# A Helical Minibinder Against a Thioredoxin Family Protein

The starting design is a helical minibinder of 94 residues. It lays its second helix across the target, a thioredoxin family protein from Pirellulaceae, while its first helix meets the edge of the same site.

Target: MMTLDRELSGDRLSIVHFWATWNNVDKLMDVELHALRPDFYDVVNFLSMDTDDSDAWDFIQSCQVLNLPALGFFKGQSHLDTLIGLGERHVLAQAIRQWIKAAGGEPDDAREPPS

Starting design: MSLEEFKERVRQIYKEASDELLAEGESNPGVSRADVIEAAKLIFRVANDPINYGVGEEFRESVRELERKSKGLPRSLRRIARRFLRRIRRLIRQ

Modelled complex:
Amino acid sequence: MMTLDRELSGDRLSIVHFWATWNNVDKLMDVELHALRPDFYDVVNFLSMDTDDSDAWDFIQSCQVLNLPALGFFKGQSHLDTLIGLGERHVLAQAIRQWIKAAGGEPDDAREPPS
Amino acid sequence: MSLEEFKERVRQIYKEASDELLAEGESNPGVSRADVIEAAKLIFRVANDPINYGVGEEFRESVRELERKSKGLPRSLRRIARRFLRRIRRLIRQ
């Protein structure tokens, strides 16, 4: 089917940037995501998907990618959420941390509440 | 109408049209999956441009592409795409 199925096969959180060459706002989203990678790349898979790829279209629709930029959140192949629109890096980082916590199960110390 | 209301209405119009294209492909054996995908990609771009760039050259280019390529689509899909475009244009005039 599509190569993304193989990249989503772990238990790690994955984030997928949905983009298109005709959508220059996606370049701004790339800047934000690039700035975030050093903080998360060892616990989160940073992936992307060209929405002009016809093989991906059923996947794109199932994730309700209604406009670009969009960021899909996945645990393995399970779709958790899709954020629509350009996001600033601090908002994206907070969303990533919240899904790491929710998708990863327990924190490092199960007796302490997550923040 | 606020900008956020406008964006949300564009997304809704796109979603409805995209669902119609999918349903037509599922119910009409004369309509291929490839045709549905082509139509969906064309309306997706038209819907995206007013949200991200406003009503300007990017939007006009995506409309020209939709009109040009819709001529090669099965009639039922072309009708859905044309209705989608009328709804977008009506919304822009508001």

The site includes the target's Trp22 loop, the helix bearing Trp57, and the loop from Val65 to Pro69. All structures here are predicted, and the binding outcomes are computed from them rather than measured.

Each mutant is compared with the template, the best design so far, which changes only when a mutant beats it. Mutations always refer to the binder.

## The second helix and its neighbour

Problem: Is Arg45Lys predicted to be a stronger or a weaker binder than the starting template?

Solution: A weaker one. Lysine rests against target Trp22 as arginine does, and binder Arg11 gains a contact with target Ile84. With charge and packing preserved, the contacts do not explain the decline.

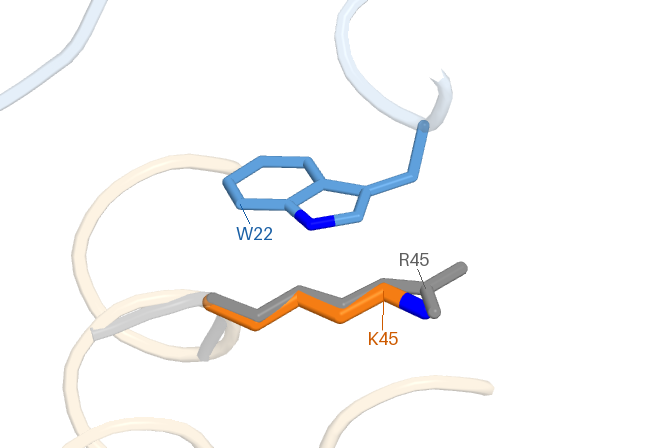
Arg45Lys beside target Trp22, with the old side chain gray, the new one orange and the target blue. Each close-up shows one of several predicted models, with close polar atoms joined by dashes; the text goes by what most predictions agree on, which may be fewer bonds.

Problem: Does Asp49Asn improve predicted recognition of the target?

Solution: No, it worsens greatly, and the mutant cannot be placed reliably. Binder Asp49 only grazes target Trp22. Asparagine is similar in size but neutral, suggesting that the charge matters.

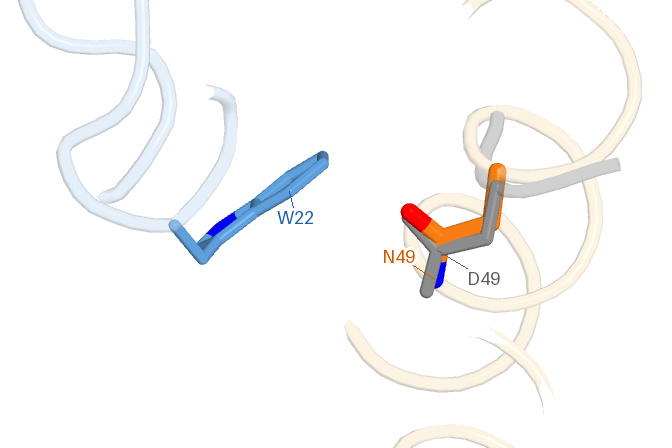
Asp49Asn overlaid on the template pose, near target Trp22.

Problem: Describe how Arg11Gln is expected to bind relative to the template.

Solution: Far more weakly, by prediction. Like arginine, glutamine touches target Leu66 and hydrogen-bonds to Asn67, but binder Phe44 loses contact with target Val65. Arginine's reach or charge may help seat the binder.

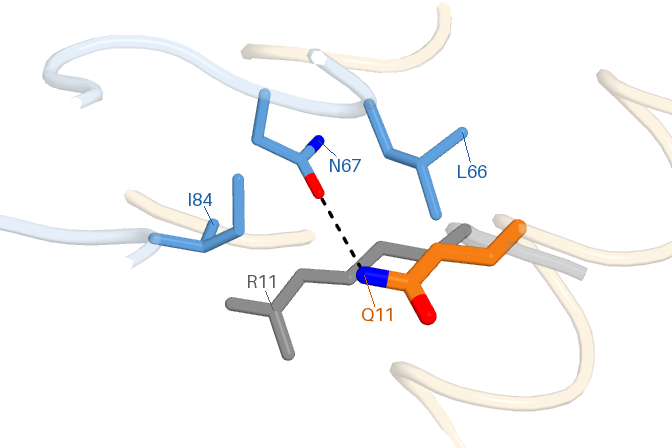
Arg11Gln with target Leu66, Asn67 and Ile84.

## Facing the target's tryptophans

Problem: True or false: Ile37Phe is predicted to bind less tightly than the template.

Solution: True, by a wide margin. Isoleucine fits against target Ser54 and Trp57, whereas the mutant's placement is uncertain. An aromatic ring may be too bulky against this target helix.

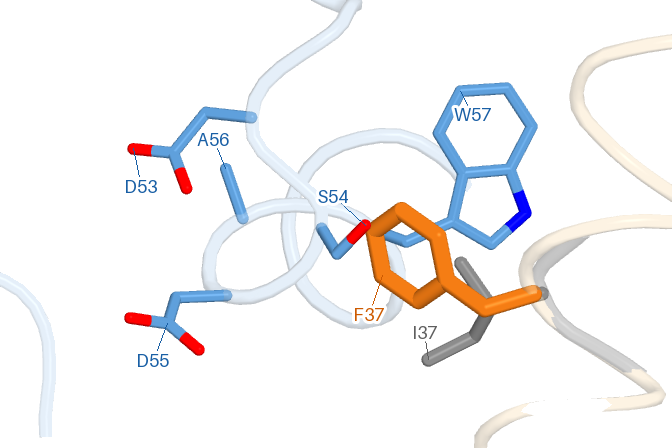
Ile37Phe overlaid on the template pose, near target Ser54 and Trp57.

Problem: Does Phe44Arg make a stronger or a weaker predicted binder?

Solution: A much weaker one. Phenylalanine nestles among target Trp22, Trp57 and Val65 through Leu68. Arginine instead hydrogen-bonds to target Thr51 and forms a salt bridge with Asp52, while binder Ile37 loses target Ser54. These polar links apparently cannot replace the ring's packing.

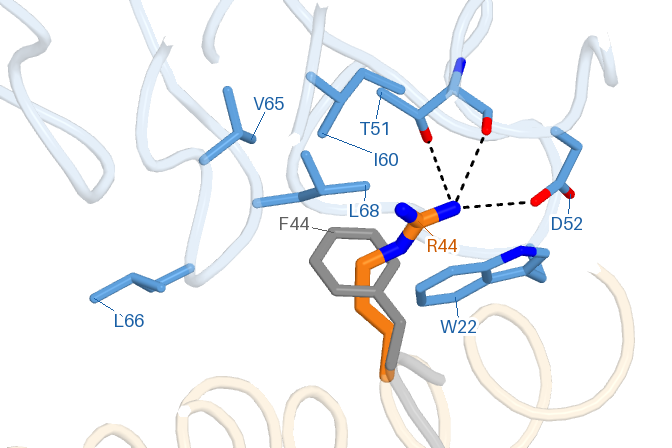
Phe44Arg among target Trp22, Thr51, Asp52, Val65 and Leu68.

Problem: Does Asn48Met/Asn52Pro confer better modelled recognition?

Solution: No, it deteriorates sharply, leaving no dependable pose. Both asparagines hydrogen-bond to target Asn23 and the Leu68 backbone. Methionine lacks their amide and proline can disrupt a helix, so either mutation could be responsible.

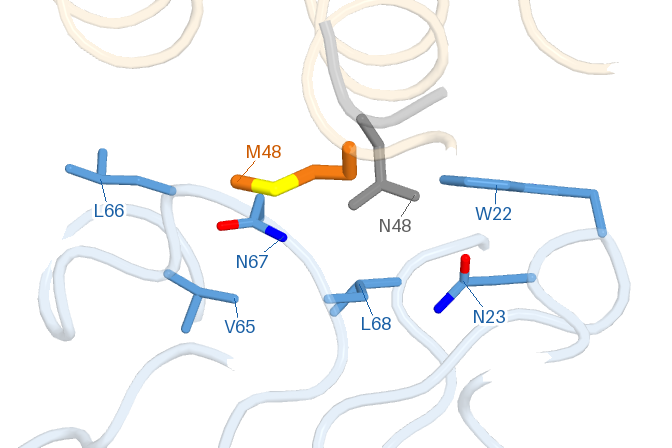
Asn48Met overlaid on the template pose, near target Asn23, Asn67 and Leu68.

Problem: How does Asn48Tyr bind compared with the template?

Solution: Predicted binding is far weaker, and the geometry is unresolved. Asparagine lies against target Trp22 while bonding to Asn23, Asn67 and the Leu68 backbone. Tyrosine is probably too long to reproduce this network.

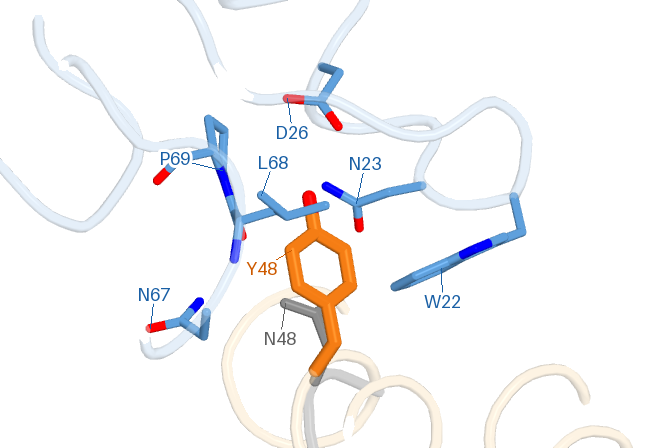
Asn48Tyr overlaid on the template pose, near target Trp22, Asn23 and Asn67.

Problem: True or false: Ala40Asn lowers computed affinity.

Solution: True, steeply, and no convincing complex emerges. Alanine's methyl group sits against target Trp57, where a larger, polar amide likely lacks both room and bonding partners.

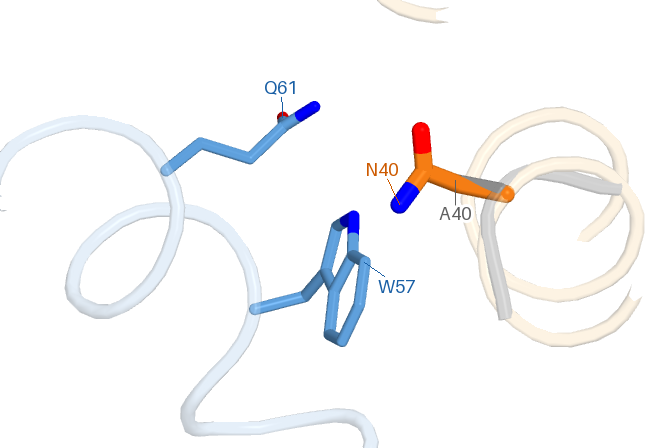
Ala40Asn overlaid on the template pose, near target Trp57 and Gln61.

## Around the rim

Problem: Is Asp49Leu expected to bind more strongly or more weakly than the template?

Solution: Much more weakly, with no trustworthy predicted pose. The faint contact with target Trp22 explains little. Both leucine and asparagine remove the negative charge at binder position 49, which may be their shared defect.

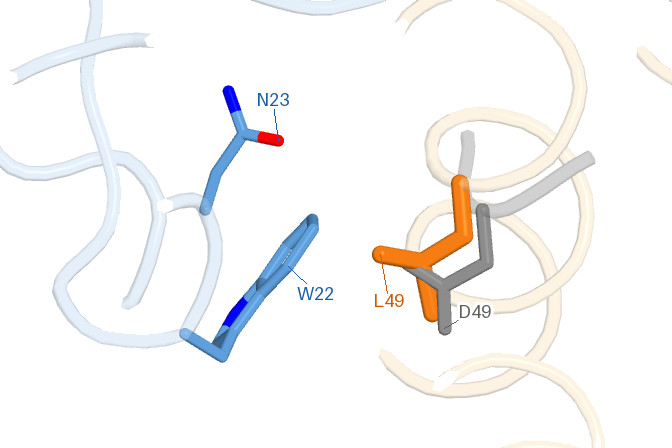
Asp49Leu overlaid on the template pose, near target Trp22 and Asn23.

Problem: Does Lys15Ala improve predicted recognition?

Solution: No, it becomes far worse, and the binder's position is uncertain. Lysine merely brushes target Leu66, too little to explain the loss. Its charge or long side chain may contribute indirectly.

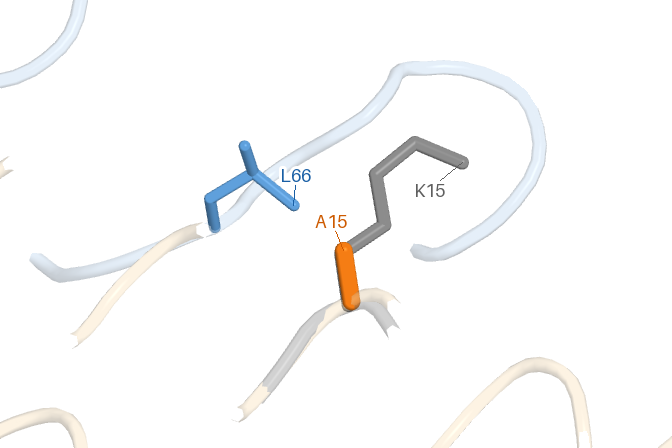
Lys15Ala overlaid on the template pose, near target Leu66.

Problem: Describe the binding of Ile37Val/Arg45Asp relative to the template.

Solution: It is computed to be far weaker, without a reliable arrangement. Valine shortens the side chain meeting target Ser54 and Trp57, while aspartate reverses the charge beside target Trp22. Their effects cannot be separated here.

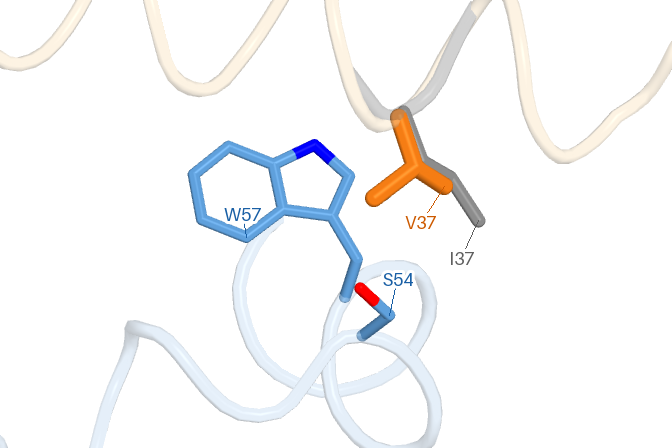
Ile37Val overlaid on the template pose, near target Ser54 and Trp57.

## The contact face and the helices behind it

Problem: True or false: Arg45Lys/Arg75Pro is modelled to bind less tightly than the template.

Solution: False; predicted binding tightens, and this mutant becomes the template. Lys45 keeps the contact with target Trp22, and binder Lys15 settles against target Leu66. Position 75, in the binder's fourth helix, has no lasting target contact before or after. Since Arg45Lys alone is unfavorable, proline appears to make the difference, perhaps by adjusting the fold.

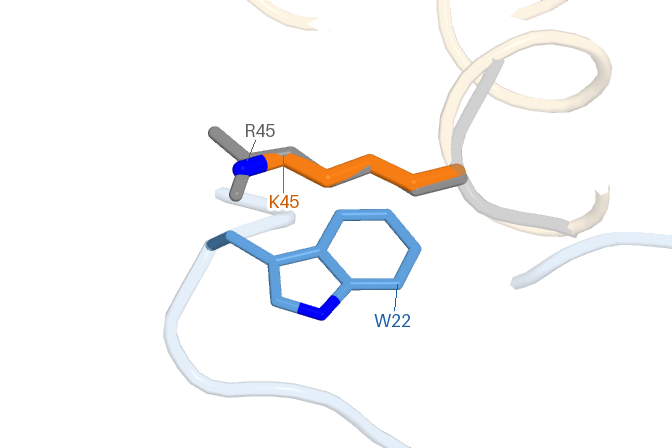
Arg45Lys in the double mutant, beside target Trp22.

Problem: Is Glu67Arg a stronger or a weaker predicted binder than this template?

Solution: A stronger one, and it becomes the template. Neither side chain at this third-helix position steadily touches the target, but binder Asn48 gains packing against target Leu68. The benefit is presumably indirect, through charge or helix arrangement.

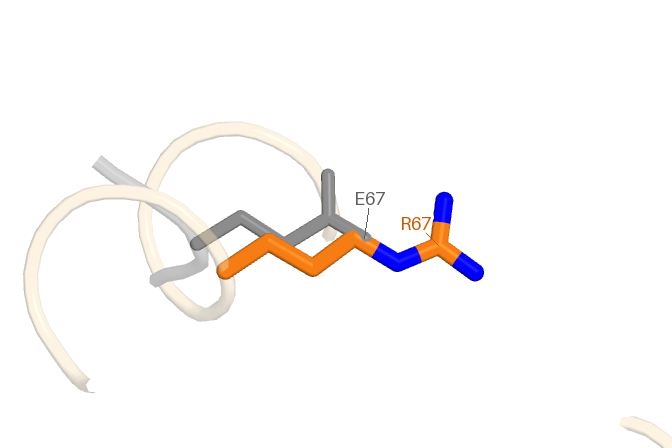
Glu67Arg, with no target residue close enough to draw.

Problem: Does Lys45Glu improve computed recognition?

Solution: No, it falls sharply, and the pose becomes doubtful. Lysine lies against target Trp22, and aromatic faces favor cations. Glutamate forfeits that attraction and may repel target Asp52, consistent with the earlier mutant containing Arg45Asp.

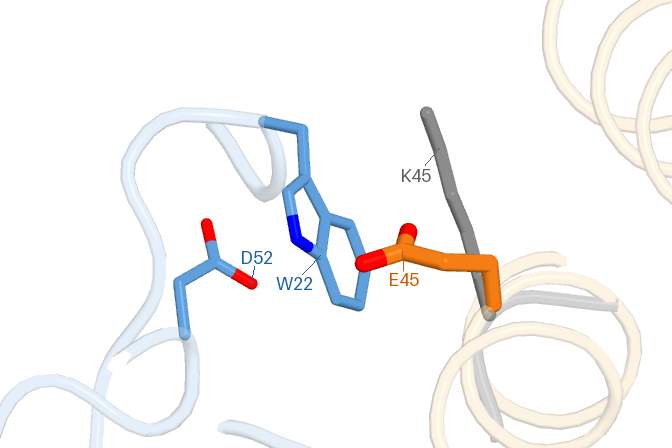
Lys45Glu overlaid on the template pose, near target Trp22 and Asp52.

Problem: How does Lys41Gly/Asn48Asp compare with the template?

Solution: It is predicted to bind far more weakly, with no well-defined placement. Glycine removes a side chain that touches target Trp57 and hydrogen-bonds to Ser54 and the Asp52 backbone. Aspartate removes a hydrogen-bond donor facing target Asn23, Asn67 and Leu68. Either loss could matter.

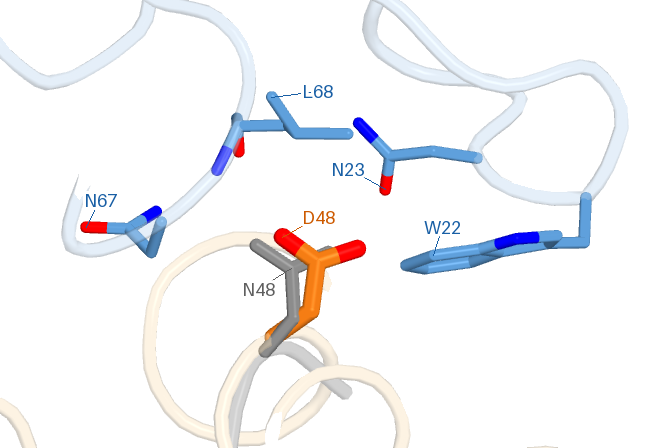
Asn48Asp overlaid on the template pose, near target Asn23, Asn67 and Leu68.

Problem: True or false: Phe44Trp/Ile51Glu has lower expected affinity than the template.

Solution: True, much lower, and the complex is uncertain. Tryptophan may overfill the space between target Trp22 and Trp57, while glutamate puts a charge where isoleucine meets target Asn67. Neither can be blamed individually.

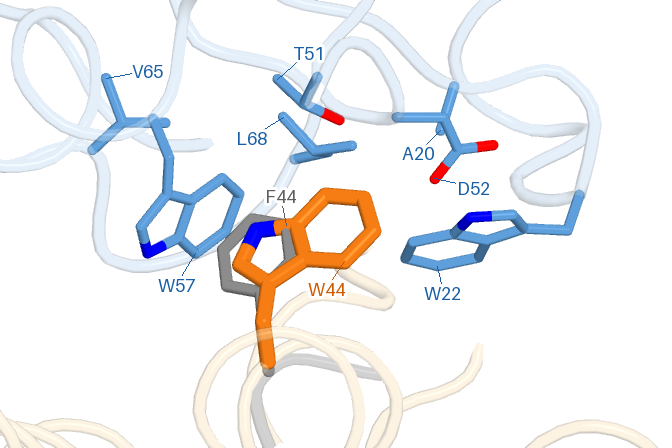
Phe44Trp overlaid on the template pose, near target Trp22, Trp57 and Leu68.

## Beside target Gln61 and Asn67

Problem: Does Leu22Asn give a stronger or a weaker modelled binder?

Solution: A stronger one, which becomes the template. Leucine makes no sustained target contact, whereas asparagine just reaches target Gln61, and binder Arg33 gains a hydrogen bond to that glutamine. Binder Tyr53 loses bonds to target Asn23 and the Val25 backbone. A more polar setting for Gln61 may outweigh those losses.

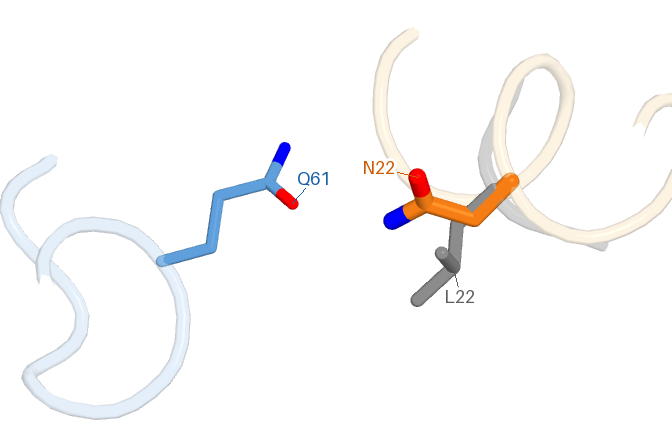
Leu22Asn beside target Gln61.

Problem: Does Ile51Val improve predicted recognition?

Solution: No; it is about the same, so the template keeps isoleucine. Valine preserves the contact with target Asn67, which gains packing from binder Arg11 but loses its hydrogen bond to binder Asn48. Binder Tyr53 regains its bonds to target Asn23 and the Val25 backbone. The extra methylene seems dispensable.

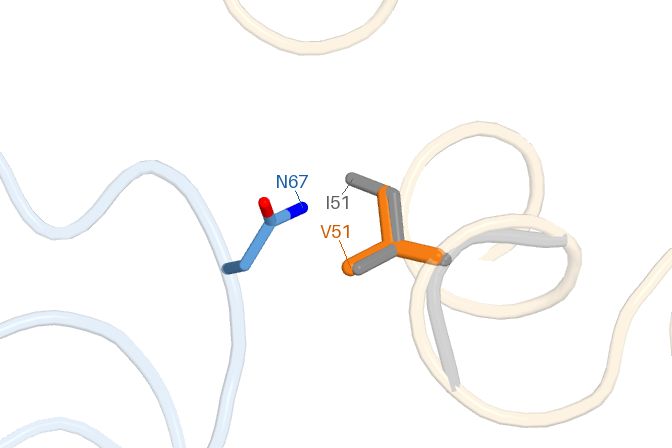
Ile51Val beside target Asn67.

## The whole interface

The best design carries Leu22Asn/Arg45Lys/Glu67Arg/Arg75Pro and is predicted to bind far better than the starting design, with a confidently modelled interface.

Final design: MSLEEFKERVRQIYKEASDELNAEGESNPGVSRADVIEAAKLIFKVANDPINYGVGEEFRESVRELRRKSKGLPPSLRRIARRFLRRIRRLIRQ

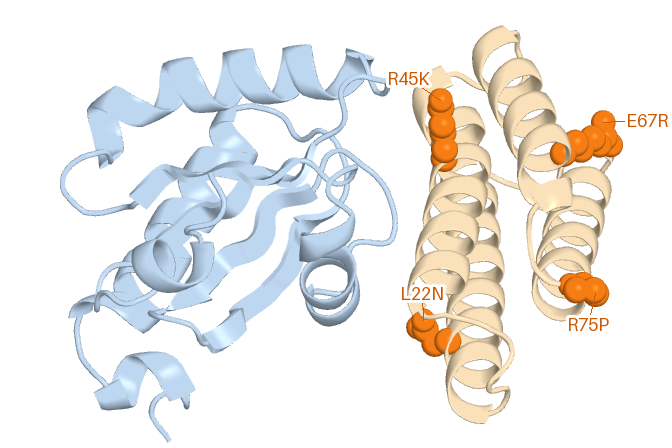
The final complex, with the target pale blue, the binder pale orange and the mutated side chains as orange spheres.

The predictions favor a closely fitted hydrophobic centre on the binder: Phe44 between the target's tryptophans, with Ile37 and small Ala40 against target Trp57. Beside it, they favor the amides of binder Asn48 and Asn52 for hydrogen bonding to target Asn23 and the Leu68 backbone. Long positive side chains suit binder positions 11, 15, 41 and 45, aspartate suits 49, and either isoleucine or valine serves at 51.

They disfavor extra bulk in the centre, arginine at 44, acids at 45, and neutralizing Lys15 or Asp49, however light their contacts look. The predicted gains come with the centre intact, from a polar residue near target Gln61 and from mutants altered in the supporting helices.